# Mutating an antibody against a Paenibacillus DinB family protein

A methionine, flexible and sulfur-bearing, sits beside a leucine and an alanine on a helix of our target, a DinB family protein from Paenibacillus. Our binder is an antibody Fv.

Target: MSFSPCHSIARQMDMVFVGNHWHASLRDLLMAVPPEEAIARPSQGGHTIYELLHHLMYSAEEVTHRLRGRAGQWDEARSWVENPVSLSDEEWSRTIQKYEDTRQTFRDAAVQLGDEALLECPPERQSKYEIVQQLIHHEAFHAGQIAYLRRLHGKEALL

Starting binder: VH: QVQLVQSGSEVKKPGASVTVSCKASGYNFKNLHMHWVRQAPGQGLEWIGWIVMGNSLKNYGQKFEDRVSMTRETSISTAYMELRSLRSDDTAVYYCLTTPLGGLEPLEYWGQGTLVTVSS VL: DIQMTQSPSTLSASVGDRVTITCRASQTIELYLAWYQQKPGKAPNILIYKLDNLQNGVPARFSGGGSGTEFTLTISGLQPDDFATYYCQQDSYRTYTFGQGTKVEIK

Backbone model:
Amino acid sequence: MSFSPCHSIARQMDMVFVGNHWHASLRDLLMAVPPEEAIARPSQGGHTIYELLHHLMYSAEEVTHRLRGRAGQWDEARSWVENPVSLSDEEWSRTIQKYEDTRQTFRDAAVQLGDEALLECPPERQSKYEIVQQLIHHEAFHAGQIAYLRRLHGKEALL
Amino acid sequence: QVQLVQSGSEVKKPGASVTVSCKASGYNFKNLHMHWVRQAPGQGLEWIGWIVMGNSLKNYGQKFEDRVSMTRETSISTAYMELRSLRSDDTAVYYCLTTPLGGLEPLEYWGQGTLVTVSS
Amino acid sequence: DIQMTQSPSTLSASVGDRVTITCRASQTIELYLAWYQQKPGKAPNILIYKLDNLQNGVPARFSGGGSGTEFTLTISGLQPDDFATYYCQQDSYRTYTFGQGTKVEIK
Repeated sequence: MSFSPCHSIARQMDMVFVGNHWHASLRDLLMAVPPEEAIARPSQGGHTIYELLHHLMYSAEEVTHRLRGRAGQWDEARSWVENPVSLSDEEWSRTIQKYEDTRQTFRDAAVQLGDEALLECPPERQSKYEIVQQLIHHEAFHAGQIAYLRRLHGKEALL
Repeated sequence: QVQLVQSGSEVKKPGASVTVSCKASGYNFKNLHMHWVRQAPGQGLEWIGWIVMGNSLKNYGQKFEDRVSMTRETSISTAYMELRSLRSDDTAVYYCLTTPLGGLEPLEYWGQGTLVTVSS
Repeated sequence: DIQMTQSPSTLSASVGDRVTITCRASQTIELYLAWYQQKPGKAPNILIYKLDNLQNGVPARFSGGGSGTEFTLTISGLQPDDFATYYCQQDSYRTYTFGQGTKVEIK
């Protein structure tokens, strides 16, 4: 089978969320986190797992809009939600499911573009391929932060 | 090496409930992602649901949502699957199956199976 | 739940043949698709995980592939030990569903 950039993108997304040979999957990390850990703030400050997950969701939604031809309107403040005082099991499960749905929508949008549209590089703009690559790296980066936060909370590292 | 040991075979009447247990050893129980799967005689594999042993996350197959409950008792490293309102077409071998969370390579371990027979 | 449909349901083949089993998903799924082999009276054994990774001890004649909604298991140079029933299985969306199975029989 010949190489296809849009299918390569889909595989790379799967490697971060479902896993690869190098690190624990984001899915497994999230499944291991109970609600009280998700909202636990590190003693030194910084983001909670809950805040990071919502940030990832916002980022994926924004890039999906750009893939569909909408001009992106990134708002850093909106990418960070207020951390809740308490979080139920049901609320946390629904949040994880919403993120999974958001990723699926993004993955489908990338594949549906096809290779030509994905690789088109307008003057003075990044190609959609470059934007998607940046989102993949962003997800992997924050997956690493989530894994480390689990370690800080005294949990066994999944990687 | 995860070992999964299931409870013994059961014979039930239609309308009853059955609970199959699955005791795990050889791994940190709280990091197990436990699945339940069944296979009716001469038929294919059917996924029932999963439960994460270390928290309350679980999900059931659409076919079973109204009739199944999955629980665990961490102090004895045991997962449970209850199927209610049994019908004759629930006759099957029921398996627990685990894939440890965060593994770099999948390690899949199956219980020995529990035959549940539903007959009048 | 995502439905997984295998084809063919039964496949007759000879030792040495190249066989391909197809699995189609009802919607686009992520990378985590697995293939299992089951012999009569035995629990299934995993062959391939995460689309195209061979489980330890699985012969190199087995390979997996595909993307989107269409996935394949290929056996290059069928051996007597390969006459069994094969199942695909997905776990992309918090559900784990199996295809209905493909029985590979000796011709």

That methionine is M31. Binder residues carry HC or LC, for heavy or light chain, and unprefixed residues are the target's. Numbering is sequential along each chain, not an antibody scheme. All structures and binding changes here are computed predictions, not observations. Each trial modifies the best design so far, the incumbent, and is compared with it.

## Trial 1: LC T28V

Problem: LC T28 lies in CDR-L1, its contacts unknown because the starting design has no reliable pose. How would you characterise this mutation's impact on the bound state?

Solution: The bound state is predicted to be stabilised, and the variant becomes the incumbent. LC V28 hydrogen-bonds to R107 through its backbone. Threonine could do likewise, so that bond alone does not explain the gain.

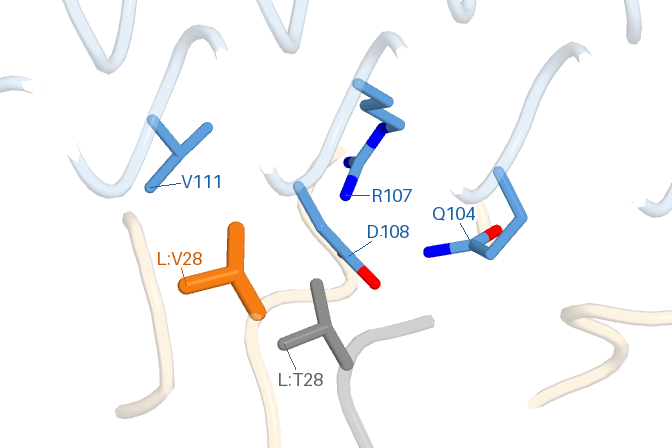
LC T28V near target R107 and V111, with the old side chain gray, the new one orange and target residues blue. These views use one predicted model apiece and draw its polar contacts as dashes; the description keeps to bonds found in a majority of the models.

## Trial 2: LC D91Q

Problem: LC D91, in CDR-L3, makes a salt bridge and a backbone hydrogen bond with R27. Does glutamine impair binding?

Solution: No; predicted binding is left about intact, and the incumbent stays. LC Q91 only grazes R27, and some packing on G19, H23 and A24 disappears. LC Y96 gains a hydrogen bond to R27, perhaps compensating.

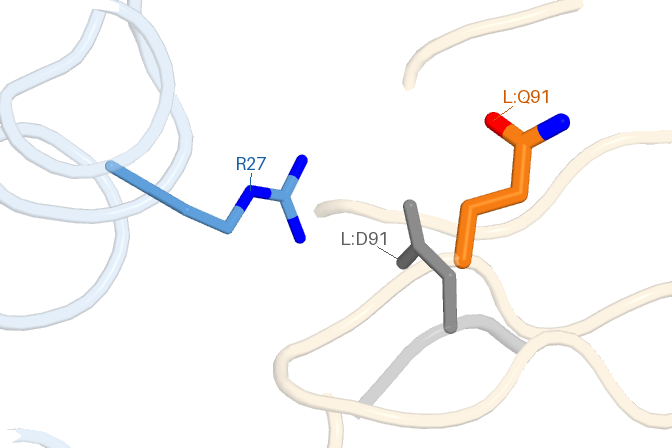
LC D91Q beside target R27.

## Trial 3: HC S56R/G102R with LC Y49G/Y93V

Problem: HC S56 brushes D89, HC G102 brushes D28, and framework LC Y49 brushes H21. LC Y93 rests against Q104. May I ask whether these mutations are bad news?

Solution: Yes, very bad news for predicted binding, and we discard them. No dependable pose emerges. Arginines near aspartates sound attractive, but they need room, and two aromatic rings vanish too. We cannot separate these effects.

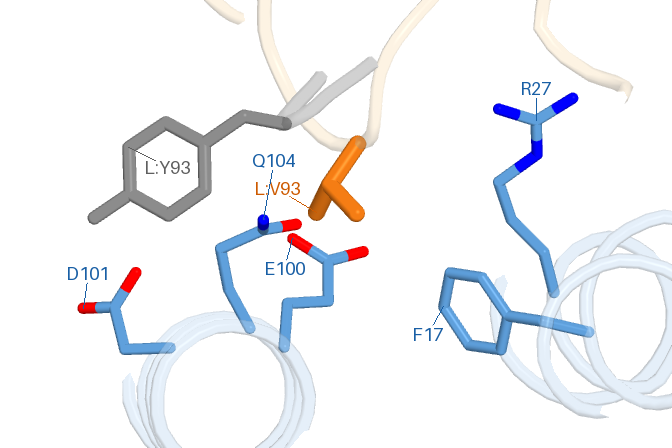
LC Y93V with target F17, R27, E100 and Q104.

## Trial 4: HC S56G/L101P with LC L31N/R94S

Problem: HC S56 skims D89, while HC L101 in CDR-H3 packs against D28, M31 and A32. LC L31 lies on R11, D14 and M15, with a backbone hydrogen bond to D14. LC R94 touches Q97 and salt-bridges E100. Is it true that binding would be unaffected?

Solution: No, predicted binding drops sharply, so the incumbent stays. The pose becomes uncertain. Giving up two packing leucines and a charge pair together plausibly costs too much.

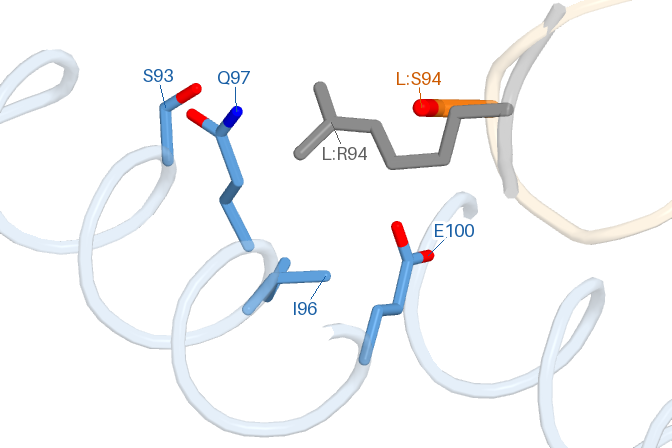
LC R94S, laid onto the earlier design's pose, near target Q97 and E100.

## Trial 5: HC L101N/L104F with LC L31F/Y93R

Problem: HC L101 covers the M31 patch, and HC L104 meets H23 and A24. LC L31 contacts R11, D14 and M15, and LC Y93 contacts Q104. Your call: keep, cut, or indifferent?

Solution: Cut; modelled binding worsens greatly, with no trustworthy pose. Asparagine offers less nonpolar surface, and rigid rings may not fit where leucines do, though no mutation is individually convicted.

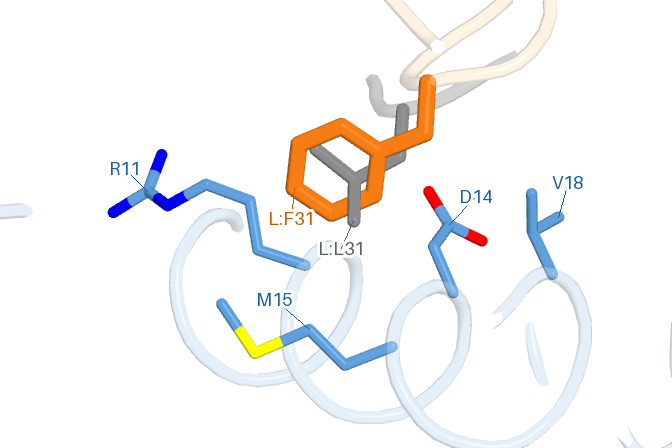
LC L31F with target R11, D14, M15 and V18.

## Trial 6: HC V52Y with LC Q27R/V28L/Y93E

Problem: HC V52, in CDR-H2, leans on M31. LC Q27 has no lasting contact, LC V28 bonds to R107 through its backbone, and LC Y93 touches Q104. What happens to the bound state?

Solution: It is predicted to be strongly destabilised, and the incumbent stands. With no reliable pose, we can only suspect causes, such as tyrosine crowding M31 or glutamate approaching the acidic E100.

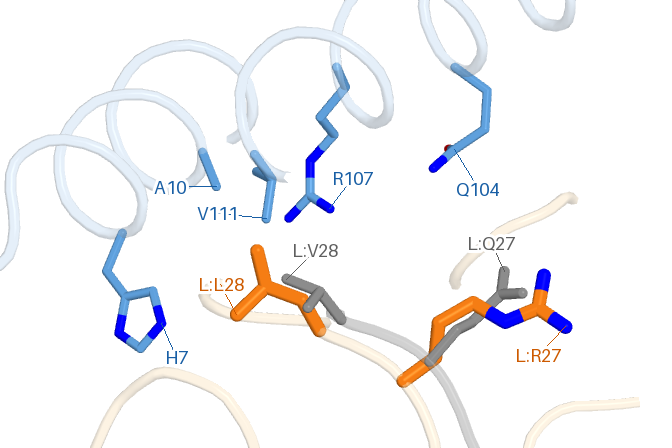
LC Q27R/V28L near target H7, R107 and V111.

## Trial 7: HC L101F with LC I29N/Y49Q/R94G

Problem: HC L101 sits on the M31 patch, and LC R94 pairs with E100. LC I29 lightly touches D14 and R107, as LC Y49 does H21. Do these mutations impair binding?

Solution: Yes, severely in the prediction, and we drop them. The pose is again unresolved. Proline, asparagine and phenylalanine at HC 101 have all fared badly, suggesting that leucine's shape matters, but each comes with other mutations.

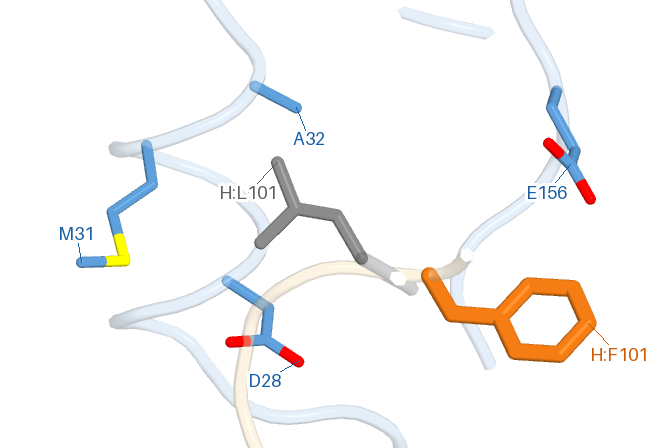
HC L101F, laid onto the earlier design's pose, beside target D28, M31 and A32.

## Trial 8: LC I29Q

Problem: LC I29, in CDR-L1, makes only glancing contact with D14 and R107. Would you say glutamine is bad news?

Solution: No, it is good news for predicted binding, and we have a new incumbent. LC Q29 forms a backbone hydrogen bond to R107. LC V28 gains packing on H7 and LC S67 on M1, while contacts with A24 and G19 lapse. The loop may settle better, though polarity alone is not an established reason: asparagine here belongs to a losing set.

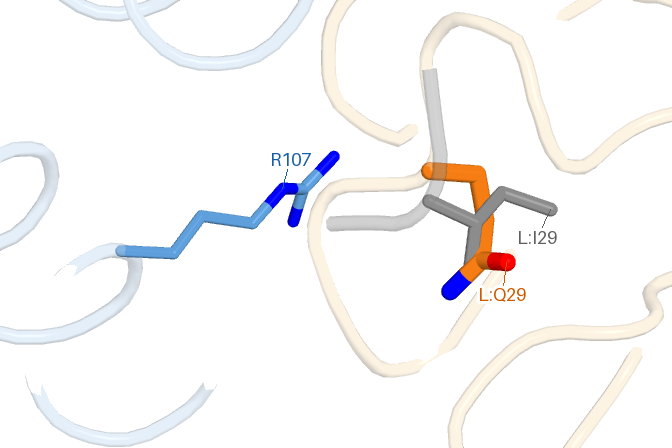
LC I29Q beside target R107.

## Trial 9: LC E30N

Problem: LC E30 packs against H7, A10 and R11 and salt-bridges R11. Is it true that asparagine leaves binding unaffected?

Solution: No, predicted binding falls steeply, and glutamate stays. This single mutation leaves no credible pose. Shorter and neutral, asparagine cannot form the salt bridge, so glutamate's charge and reach probably anchor CDR-L1.

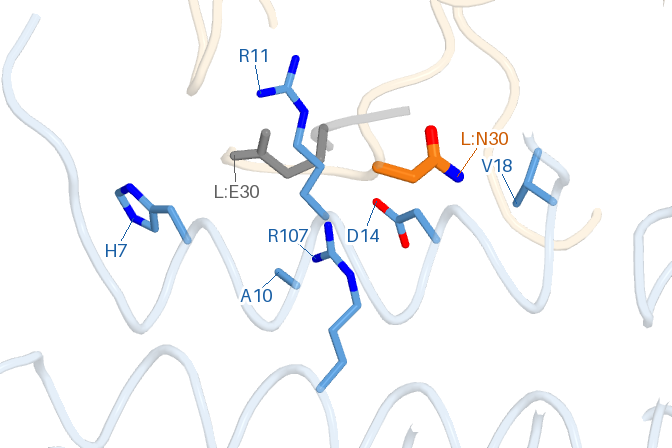
LC E30N with target H7, A10 and R11.

## Trial 10: HC L104I

Problem: HC L104, in CDR-H3, now rests on H23 and L159. Keep, cut, or indifferent?

Solution: Indifferent; predicted binding is about flat, and the incumbent remains. HC I104 only skims N20, H21 and L159. The leucine's packing apparently contributes little.

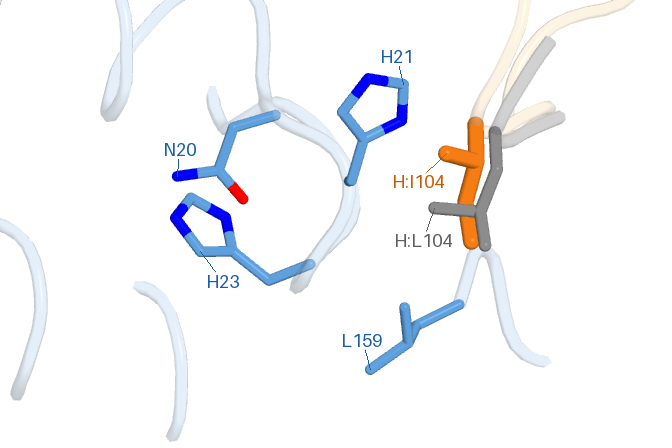
HC L104I among target N20, H21, H23 and L159.

## Trial 11: HC N55Y with LC L31Y/Y49T/Y93G

Problem: HC N55, in CDR-H2, hydrogen-bonds to the backbone of M31. LC L31 contacts R11, D14 and M15, LC Y49 grazes H21, and LC Y93 packs and hydrogen-bonds with Q104. How does the bound state respond?

Solution: It is greatly destabilised in the model, and the set is rejected. HC Y55 bonds to the L30 backbone and packs on V33, P34, D89 and W92. However, LC Y31 loses R11 and the D14 hydrogen bond, LC T49 has no steady contact, and LC G93 scarcely reaches F17, R27 and E100. LC Q29 releases R107, and LC K50 releases V18. The light chain's losses probably outweigh the heavy chain's new contacts.

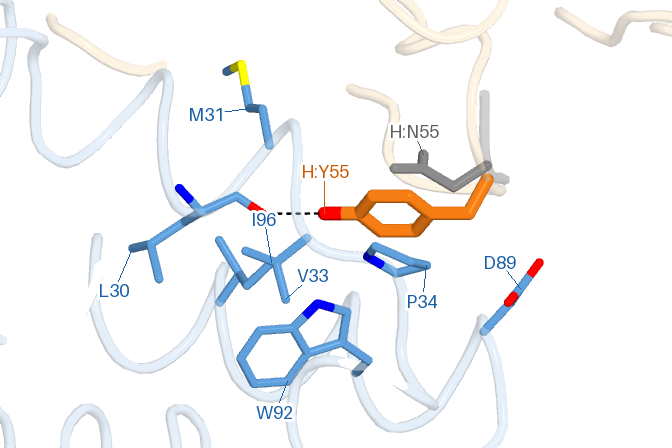
HC N55Y with target L30, V33, P34, D89 and W92.

## Trial 12: HC H33Q/N55I/L104I with LC N53I

Problem: HC H33, in CDR-H1, packs on M31, whose backbone bonds to HC N55. HC L104 touches H23 and L159, and LC N53 in CDR-L2 hydrogen-bonds to H21. Is binding impaired?

Solution: No, predicted binding improves, and this becomes the incumbent. HC Q33 hydrogen-bonds to R27, HC I55 packs on M31, and HC I104 and LC I53 meet H21. HC S56 gains a backbone bond to S93, while packing on I96 and M1 fades. Nonpolar cover for methionine may help. HC L104I alone is neutral, so the gain likely involves the other mutations.

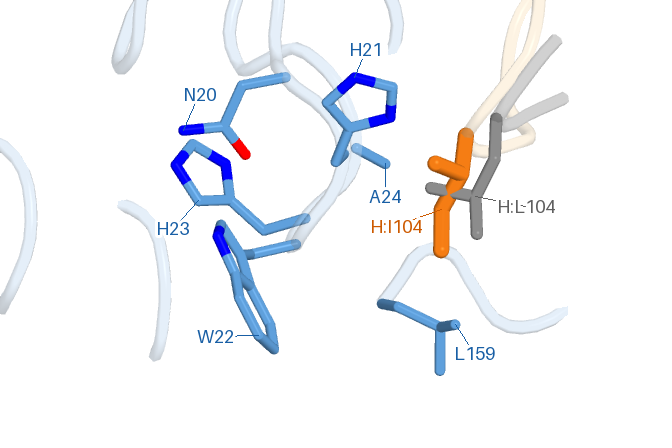
HC L104I near target H21, H23 and L159.

## Trial 13: HC I104P with LC Y93W/Y96S

Problem: HC I104 touches H21. In CDR-L3, LC Y93 now lies against F17, R27 and E100, while LC Y96 has no steady partner. Are these mutations bad news?

Solution: No, the prediction is good news, and all enter the incumbent. LC W93 retains tyrosine's contacts and adds M31, I96 and Q97. HC P104 and LC S96 make no lasting contact, but HC Q33 gains packing on M31 and LC L31 on V18. The broad indole is the likeliest contributor, though it is never tested alone.

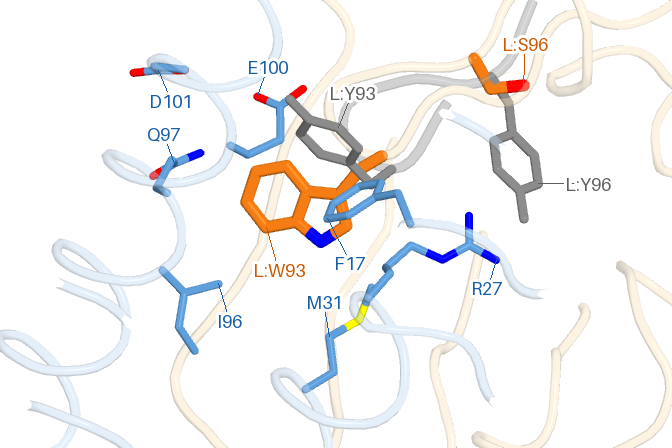
LC Y93W/Y96S with target F17, R27, M31, I96, Q97 and E100.

## Trial 14: HC S56Y/N59L with LC V28L/W93I

Problem: HC S56 touches D89 and makes backbone bonds to D89 and S93, while HC N59 hydrogen-bonds to Q97. LC V28 contacts H7, V111 and R107, and LC W93 spans the patch around F17 and M31. Is it true that binding would be unaffected?

Solution: No, predicted binding drops, and the incumbent holds. HC Y56 adds packing on E90 but loses the D89 bond, HC L59 loses Q97, and LC I93 keeps only F17 and E100. LC L28 still packs, but neither it nor LC Q29 bonds to R107. Packing by HC Q33 on M31 and LC E30 on H7 also goes. New hydrogen bonds from HC Q33 to R27 and LC Y32 to D14 apparently cannot compensate.

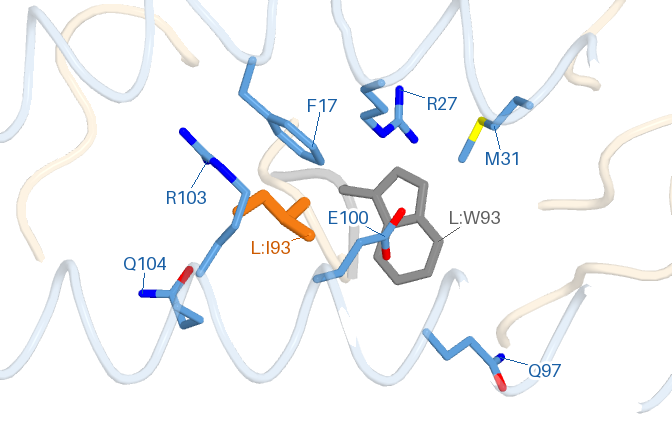
LC W93I with target F17, R27, M31 and E100.

## What the target wants

The best design comes from trial 13 and carries HC H33Q/N55I/L104P with LC T28V/I29Q/N53I/Y93W/Y96S. It has a confident modelled interface and is predicted to bind far better than the start.

Final binder: VH: QVQLVQSGSEVKKPGASVTVSCKASGYNFKNLQMHWVRQAPGQGLEWIGWIVMGISLKNYGQKFEDRVSMTRETSISTAYMELRSLRSDDTAVYYCLTTPLGGPEPLEYWGQGTLVTVSS VL: DIQMTQSPSTLSASVGDRVTITCRASQVQELYLAWYQQKPGKAPNILIYKLDILQNGVPARFSGGGSGTEFTLTISGLQPDDFATYYCQQDSWRTSTFGQGTKVEIK

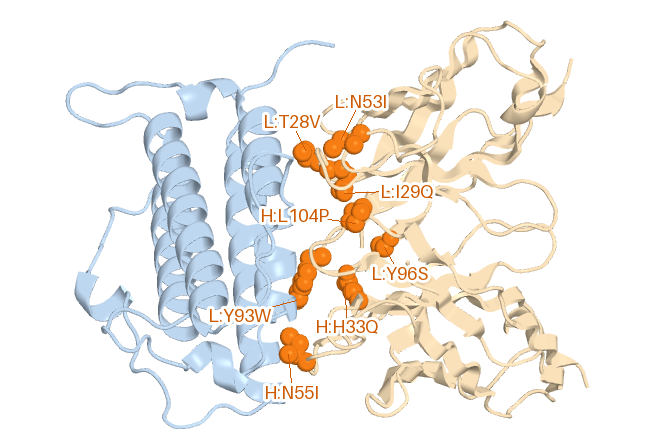
The final complex, with the target pale blue, the binder pale orange and side chains differing from the start as orange spheres.

The predictions favor enclosing M31 with aliphatic HC V52, I55 and L101, joined by HC Q33 and a large aromatic, LC W93, that also reaches F17 and I96. They favor an acid at LC 30 for R11, the best-isolated requirement, and arginine at LC 94 for E100 and D101.

In CDR-L1, the favored design has LC V28 and Q29 presenting their backbone to R107, with LC L31 and Y32 covering D14 and V18. LC K50 also holds V18, while HC S56 and N59 hydrogen-bond along D89, S93 and Q97. HC 104 appears tolerant, and the LC D91 salt bridge dispensable when tested.

Above all, the predictions argue against losing LC E30. More tentatively, since the evidence comes from combined mutations, they disfavor replacing HC L101, LC L31 or LC R94, lengthening LC V28, or putting a nonaromatic residue at LC 93.